Client: My target is a PF14869 domain protein from Bacteroidota: MCFYVSASPDMIGELKPSNSFKVLSDNGKFVNMTVIPNRGAIIIGSGTYEISSDSIYVEHVEKSLDLPQLTGADNILYFTLKDDAELMVLKYFIKNDRQGNEINTWCYETWKRVNMPTTYPKDLVR

My starting design is a 63-residue minibinder: MKYSLWLPEPHDATEEEIDEAVRELEEAVDKMLEEGDEELEEYFSEEDKIRILLAIKEYLRSR

Backbone model:
Amino acid sequence: MCFYVSASPDMIGELKPSNSFKVLSDNGKFVNMTVIPNRGAIIIGSGTYEISSDSIYVEHVEKSLDLPQLTGADNILYFTLKDDAELMVLKYFIKNDRQGNEINTWCYETWKRVNMPTTYPKDLVR
Amino acid sequence: MKYSLWLPEPHDATEEEIDEAVRELEEAVDKMLEEGDEELEEYFSEEDKIRILLAIKEYLRSR
Repeated sequence: MCFYVSASPDMIGELKPSNSFKVLSDNGKFVNMTVIPNRGAIIIGSGTYEISSDSIYVEHVEKSLDLPQLTGADNILYFTLKDDAELMVLKYFIKNDRQGNEINTWCYETWKRVNMPTTYPKDLVR
Repeated sequence: MKYSLWLPEPHDATEEEIDEAVRELEEAVDKMLEEGDEELEEYFSEEDKIRILLAIKEYLRSR
């Protein structure tokens, strides 16, 4: 299930991601997963990432179930950290939806940091 | 290995929608902790899988 912000929203804008998780590791790997009740986890995206600036990181996508055309490609994410890095606001562009329809829209997501038992990167920019 | 774990923060969700999502997610996490999860085990060590799941559960309890 994905979070959408659409310029032509008819059906897409009614879905809210509430069971999706983003994991960024300090060895430069990312995992996007969804948890489905009565099913468990589905890894919807994975690969490596690198931080390009104070406001941009790039995902080098190895797997993408949502947007299969991203497999083997790069996804550019514009990010803003707020509230002493407790919130991360992401902005990225999608050209097509899952069905292949051209939607050419900017998506905005707000993510809340979850406290981990061990250390994790204090600053996504690094 | 260290991780940064992020959950979505919905802008326009009602309190009831958030409460329902929290209940469903906590149940799923409990099941994954009890029974394991093949997908997570492919990407994470057993220790990291458990750590991630416990962190999610603690966050959900503290909301």

How does it sit?

Consultant: Structures and binding effects alike are computed here, not measured. The binder's strand runs between two target segments, hydrogen-bonding backbone to backbone with Lys22 and Leu24 on one side and Lys112 and Val114 on the other. Binder Trp6 nestles among target Leu87, Met88, Trp111, Lys112 and Arg113. The first two helices cover the target around Val31, Val35, Ala41 and Ile43, while the third meets its Phe21, Val114 and Met116.

Client: Evaluate p.Lys2Asp/p.Tyr3Trp/p.Ile52Thr/p.Ala55Ile: better binder, worse, or equivalent?

Consultant: A far worse binder, as predicted. Originally, binder Lys2, Tyr3 and Ala55 touch target Asp26, Ser25 and Met116 respectively, while binder Ile52 makes little contact. The variant has no reliable pose, so no single mutation can be blamed.

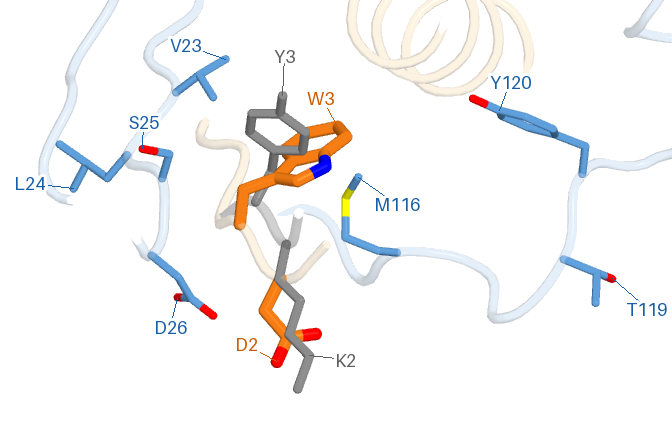
Binder p.Tyr3Trp and p.Lys2Asp near target Ser25 and Asp26, with old side chains gray, new ones orange and target residues blue. Here and below, any dashes link polar atoms that lie close in one sampled model; a bond that most other predictions lack is treated as absent in the text.

Client: Is binding enhanced by p.Trp6Tyr/p.Glu39Trp?

Consultant: No, predicted binding is greatly diminished, with no dependable pose. Binder Trp6 normally fills the site around target Trp111, and binder Glu39 hydrogen-bonds to the target's Ile43 backbone. Either the smaller ring or the loss of the carboxylate could be responsible.

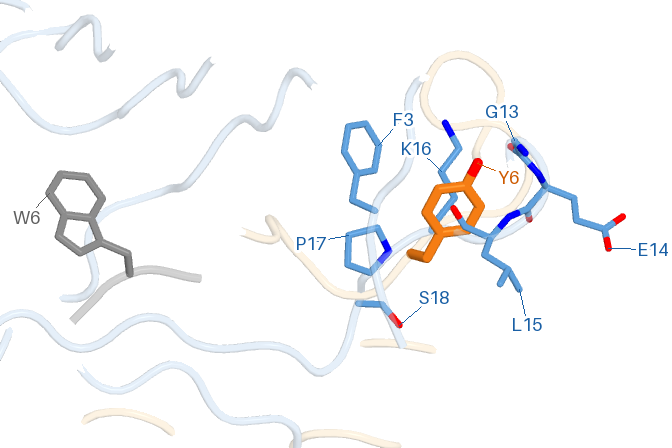
Binder p.Trp6Tyr, overlaid on the earlier pose, with target Phe3, Leu15 and Pro17.

Client: How does p.Met32Tyr affect the bound state?

Consultant: The modelled bound state is strongly destabilised. Binder Met32 lies against target Val35, Gly40 and Ala41, whereas the tyrosine variant cannot be placed confidently. That surface may suit a flexible chain better than a rigid ring.

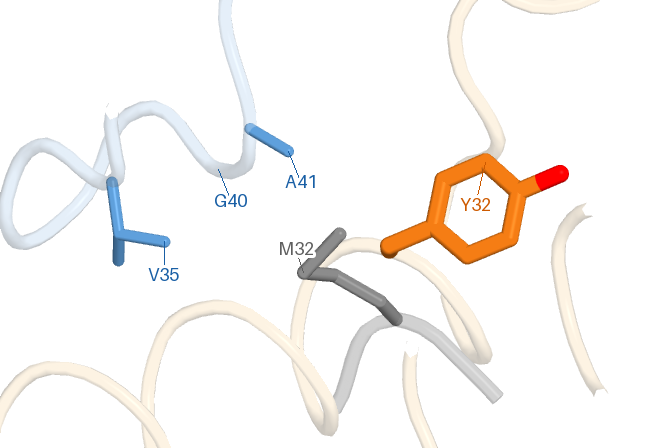
Binder p.Met32Tyr with target Val35, Gly40 and Ala41.

Client: Where does p.Asp37Arg land relative to the running best?

Consultant: Far below it in the predictions. Binder Asp37 hydrogen-bonds to the backbone of target Ala41; arginine finds no lasting contact, and the pose moves. A short hydrogen-bond acceptor probably fits where a long, positive donor cannot.

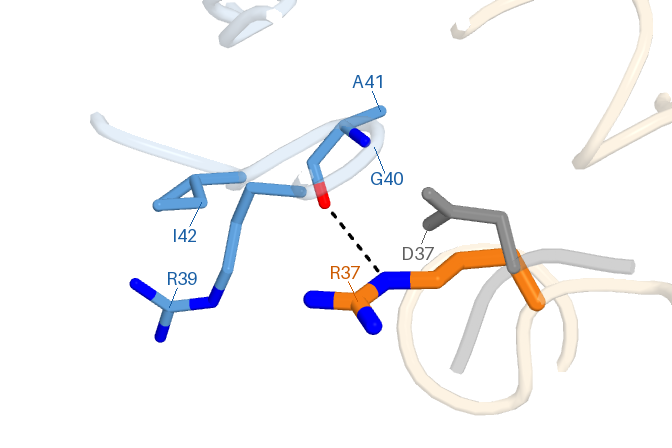
Binder p.Asp37Arg with target Arg39, Gly40 and Ala41.

Client: Is p.Leu5His/p.Pro8Phe/p.Ala55Lys/p.Ile56Val better, worse, or equivalent?

Consultant: Predicted to be far worse. Binder Leu5, Ala55 and Ile56 cover the target's hydrophobic Phe21, Val114 and Met116, and binder Pro8 meets target Trp111. No convincing pose remains. Polar groups on that greasy patch may hurt, but the mutations cannot be separated.

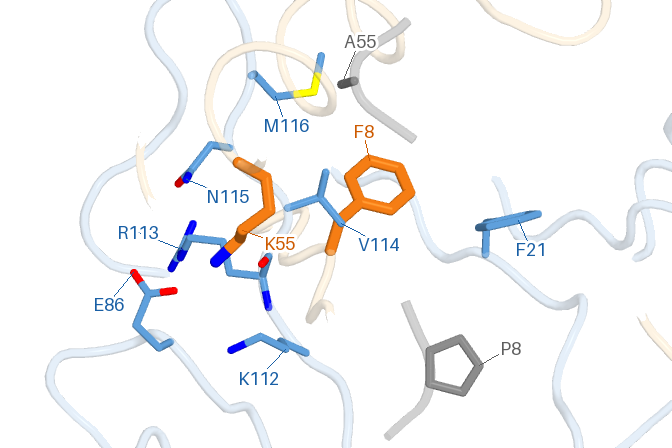
Binder p.Pro8Phe and p.Ala55Lys, overlaid on the earlier pose, with target Phe21, Val114 and Met116.

Client: Does p.Pro8Leu enhance binding?

Consultant: Yes, predicted binding is enhanced, making this the running best. Leucine keeps proline's contacts with target Ser18, Ser20 and Trp111, reaches Cys2 and Glu109, and forms a backbone hydrogen bond with Ser20. Proline lacks an amide hydrogen, so improved strand pairing plausibly contributes alongside the extra packing.

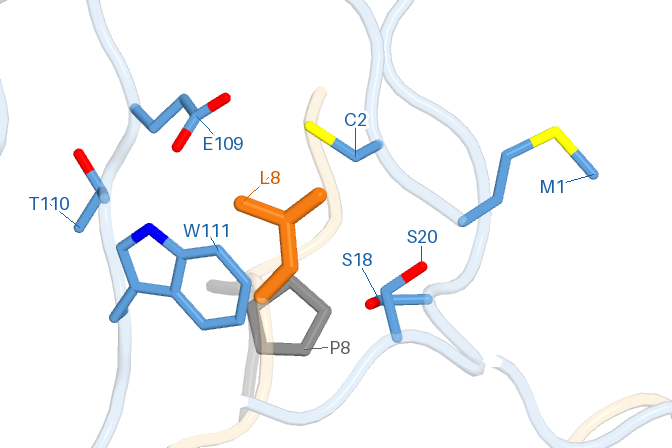
Binder p.Pro8Leu with target Ser20, Glu109 and Trp111.

Client: What does p.Lys2Ala/p.Tyr43Phe do to the bound state?

Consultant: It is predicted to be greatly destabilised. Binder Ala2 preserves the backbone bonds to target Asp26. Binder Phe43 keeps tyrosine's packing but loses its hydrogen bond to target Ser46, and binder Glu9 leaves target Lys112. These modest changes hardly explain so large a drop.

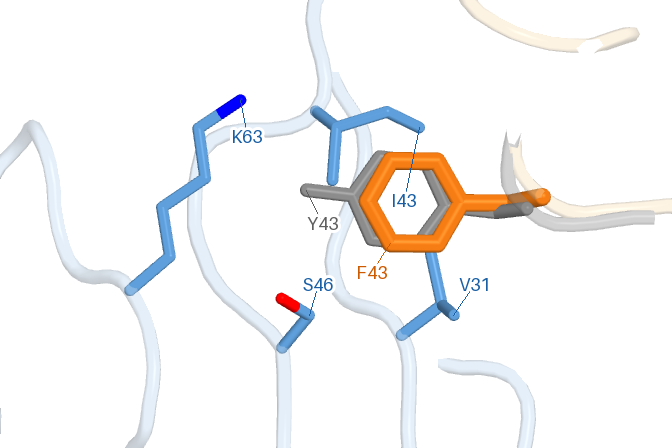
Binder p.Tyr43Phe with target Val31, Ile43 and Ser46.

Client: Where does p.Leu5Phe/p.Leu40Phe land?

Consultant: Far below the running best, as computed. Binder Leu5 touches target Phe21, Val114 and Met116 and pairs with Val114's backbone; phenylalanine holds none of this, suggesting the ring is too bulky. Binder Phe40 keeps target Ala41 and adds Met33, though its own effect is unresolved.

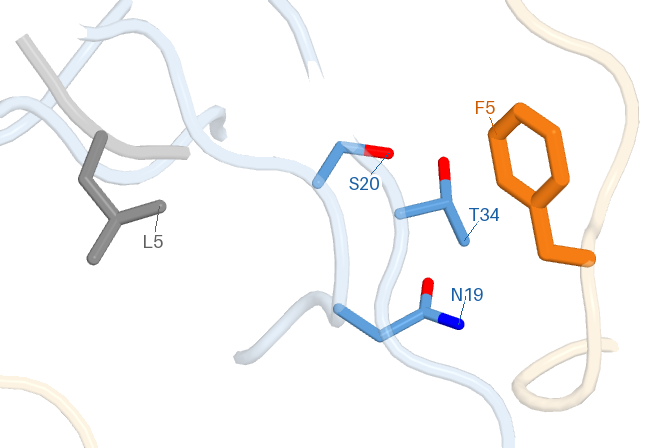
Binder p.Leu5Phe, with the old binder overlaid on the new pose, and target Asn19, Ser20 and Thr34.

Client: Evaluate p.Trp6Asp/p.Tyr43Ser for me.

Consultant: A far worse predicted binder, without a trustworthy pose. Binder Trp6 lies against target Met88 and Trp111, and binder Tyr43 against target Val31 and Ile43. Small polar replacements probably leave those surfaces uncovered.

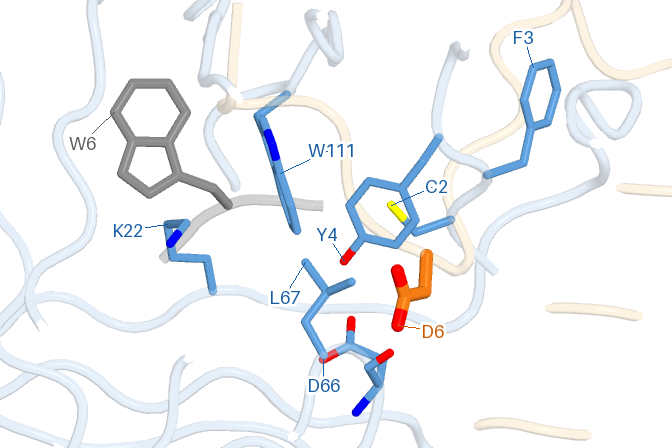
Binder p.Trp6Asp, overlaid on the earlier pose, with target Tyr4, Lys22 and Trp111.

Client: Is binding enhanced by p.Leu7Ile/p.Glu24Val?

Consultant: Yes, in the predictions, and both mutations carry forward. Binder Ile7 retains target Phe21 and the backbone bond to Lys112, trading Ser18 for packing against Lys112 and Val114. Binder Val24 touches target Pro37, as glutamate does. Beta-branched isoleucine favors strands, which may help, but neither mutation is tested alone.

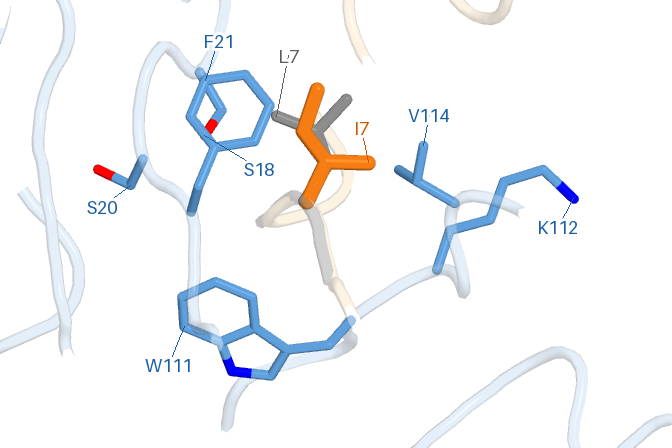
Binder p.Leu7Ile with target Phe21, Lys112 and Val114.

Client: How would you characterise the impact of p.Pro10Arg/p.Asp37Met?

Consultant: The computed bound state is sharply destabilised. Binder Arg10, replacing a loosely engaged proline, gains a backbone bond to target Lys16. However, binder Met37 touches target Ala41 without aspartate's hydrogen bond, and binder Glu39 loses packing against target Ile43. Those losses may outweigh the gain.

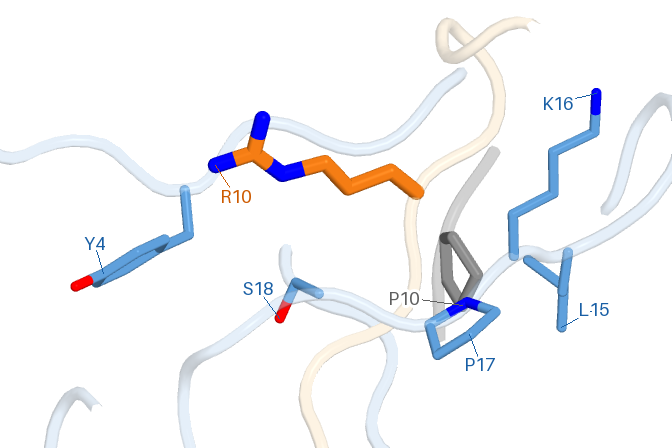
Binder p.Pro10Arg with target Lys16, Pro17 and Ser18.

Client: Where does p.Ala55Gly fall against the running best?

Consultant: On par in predicted binding, so alanine stays. Glycine only grazes target Met116, which alanine rests against. Binder Arg51, Ile52 and Leu54 pick up target Tyr120, Met116 and Pro117 respectively, perhaps compensating.

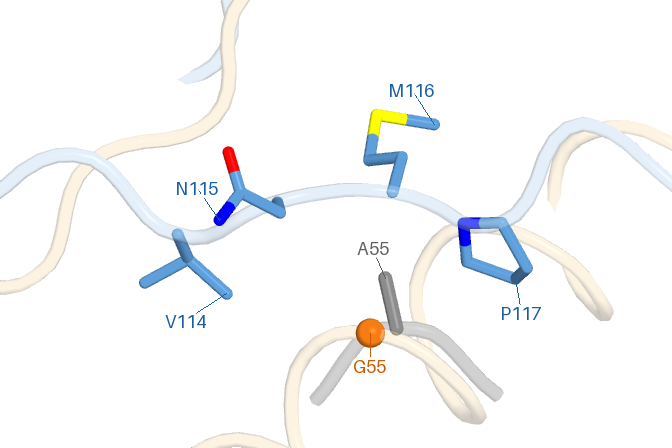
Binder p.Ala55Gly with target Val114, Met116 and Pro117.

Client: Is p.Lys2Tyr/p.Leu25Met/p.Leu40Phe/p.Tyr59His better, worse, or equivalent?

Consultant: A worse binder, by prediction. Binder Tyr2 moves its packing from target Asp26 to Tyr120, and binder Met1 loses target Ser25. Binder Met25 adds target Phe21, binder Phe40 settles against target Met33 and Ala41, and binder His59 keeps tyrosine's partners. The contacts give no clear cause, and added packing is no guarantee of improvement.

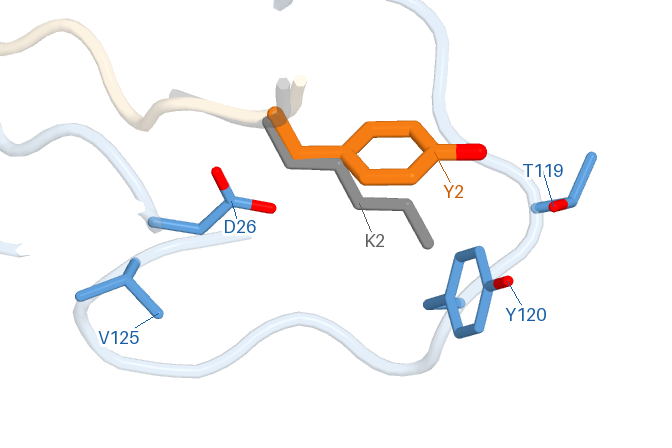
Binder p.Lys2Tyr with target Asp26 and Tyr120.

Client: Does p.Leu8Met/p.Tyr59Phe enhance binding?

Consultant: No, predicted binding is diminished. Binder Met8 keeps the backbone bond to target Ser20 and reaches Tyr4, but loses leucine's hydrogen bond to Ser18 and its packing against Cys2, Ser18 and Ser20. Binder Phe59 still meets target Lys112 and Val114. Leucine's branched shape may fit better, though the missing tyrosine hydroxyl could also matter.

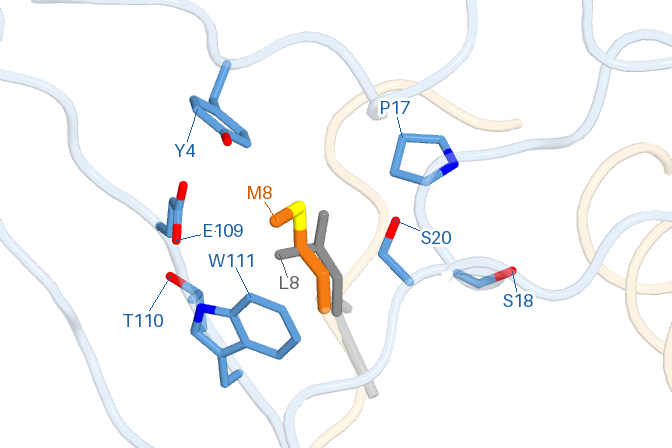
Binder p.Leu8Met with target Tyr4, Ser18, Ser20 and Trp111.

Client: How does the bound state respond to p.Tyr3Phe/p.Ile7Gln?

Consultant: It is destabilised, as modelled. Binder Gln7 gains target Pro17 and a hydrogen bond to Ser18's backbone, but gives up isoleucine's packing against Lys112 and Val114. Binder Phe3 keeps its partners and adds target Met116. Reduced hydrophobic cover at binder position 7 is a plausible cause.

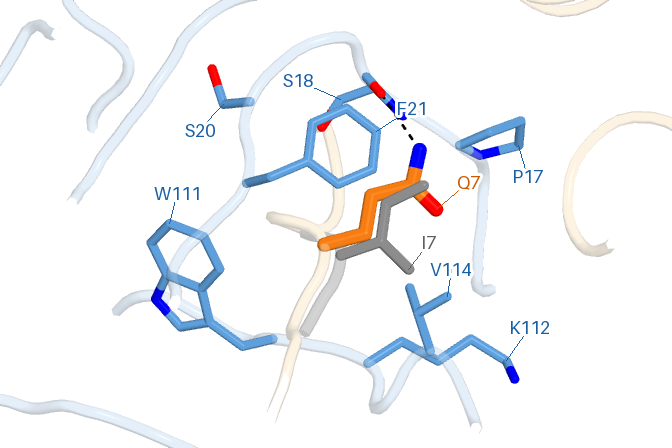
Binder p.Ile7Gln with target Ser18, Phe21 and Val114.

Client: Where does p.His11Pro/p.Asp12Gly/p.Ala21Lys/p.Leu54Phe land?

Consultant: Above the running best in predicted binding, so all four carry forward. Binder His11 and Asp12 scarcely engage, whereas Pro11 rests against target Val5, Met11 and Leu15, and binder Gly12 pairs with the backbone of target Glu14. Binder Leu8 and Pro10 also gain backbone bonds to target Ser18 and Lys16. Proline's rigidity and glycine's freedom to turn may help the loop follow the target.

Meanwhile, binder Lys21 keeps target Pro17 and adds Ser18, and binder Phe54 exchanges target Leu124 for Pro117, Tyr120 and Pro121, rings well suited to an aromatic partner. The credit belongs to the set.

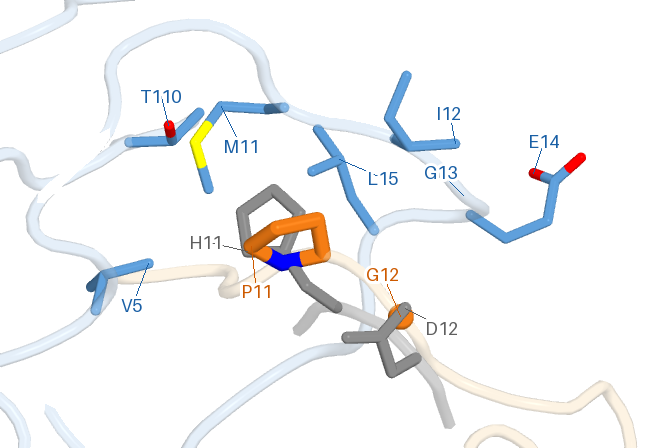
Binder p.His11Pro and p.Asp12Gly with target Val5, Met11, Glu14 and Leu15.

Client: Evaluate p.Ala55Gly on this background.

Consultant: A worse predicted binder. Contact with target Met116 is lost at this position, although binder Tyr3 picks it up, and binder Pro11 slips off target Val5 and Met11. The same mutation is neutral on the earlier background, so the methyl group's value apparently depends on its surroundings.

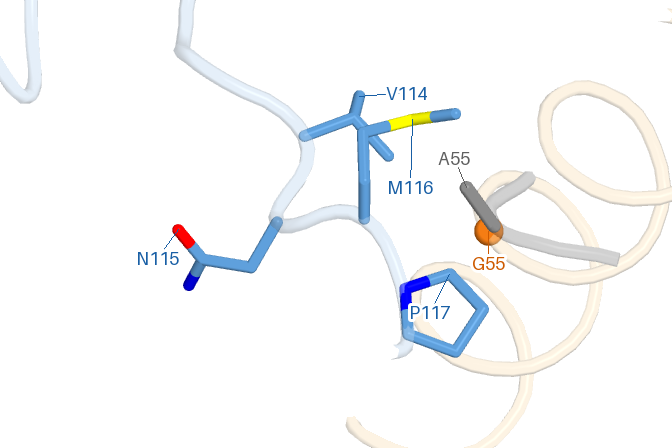
Binder p.Ala55Gly with target Asn115, Met116 and Pro117.

Client: Is binding enhanced by p.Asp37Asn?

Consultant: No, predicted binding is essentially unaltered, and aspartate stays. Asparagine preserves both the packing against target Ala41 and the hydrogen bond to its backbone. Taken with the arginine and methionine variants, this suggests the bond matters more than the negative charge.

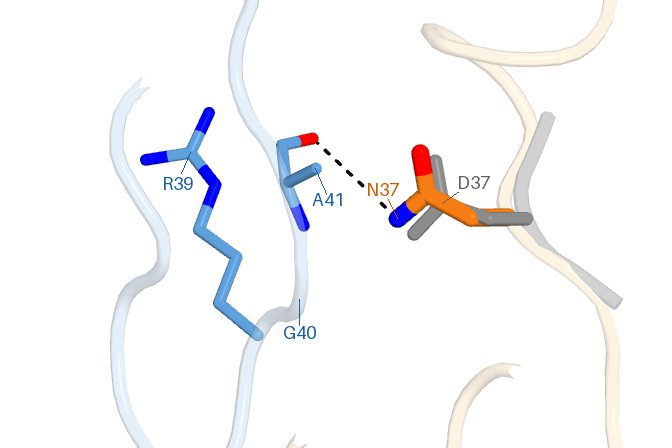
Binder p.Asp37Asn with target Arg39, Gly40 and Ala41.

Client: What is the impact of p.Tyr43Phe alone?

Consultant: The predicted bound state is destabilised. Phenylalanine keeps target Val31 and Ser46 but loses target Ile43. The hydroxyl appears useful, perhaps for seating the ring. Its hydrogen bond to target Ser46 cannot be the whole explanation, since the running best lacks that bond too.

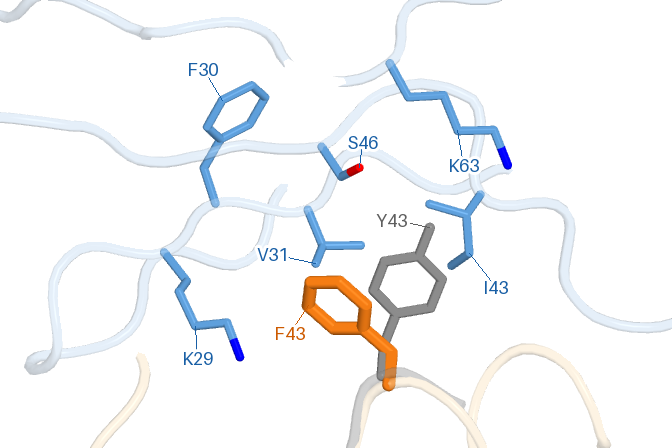
Binder p.Tyr43Phe with target Val31, Ile43 and Ser46.

Client: Which design is best overall?

Consultant: The one carrying p.Leu7Ile/p.Pro8Leu/p.His11Pro/p.Asp12Gly/p.Ala21Lys/p.Glu24Val/p.Leu54Phe. It has a confidently modelled interface and is predicted to bind far better than the start: MKYSLWILEPPGATEEEIDEKVRVLEEAVDKMLEEGDEELEEYFSEEDKIRILFAIKEYLRSR

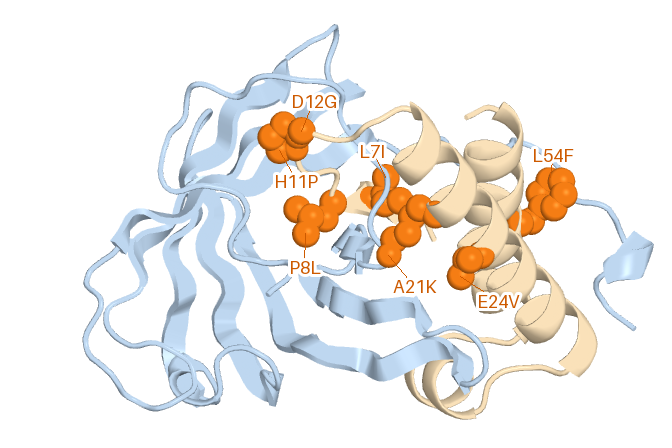
The whole final complex, with the target pale blue, the binder pale orange and side chains that differ from the start as orange spheres.

Client: What does this target want from a binder?

Consultant: The predictions favor a binder strand paired along both edges and bearing hydrophobic side chains: leucine at 5, tryptophan at 6, isoleucine at 7 and leucine at 8, which also offers a backbone amide hydrogen. Elsewhere on the binder they favor flexible methionine at 32, a short hydrogen-bond acceptor at 37, tyrosine at 43 and alanine at 55. A Pro11–Gly12 loop and an aromatic at 54 belong to the favored design too, though their support comes from a combined variant.

They argue against proline at binder position 8, tyrosine at 32, arginine at 37, removing the hydroxyl at 43 and, in the best design, glycine at 55. Less certainly, because other mutations accompany them, they discourage rings at 5, smaller residues at 6 and a polar side chain at 7.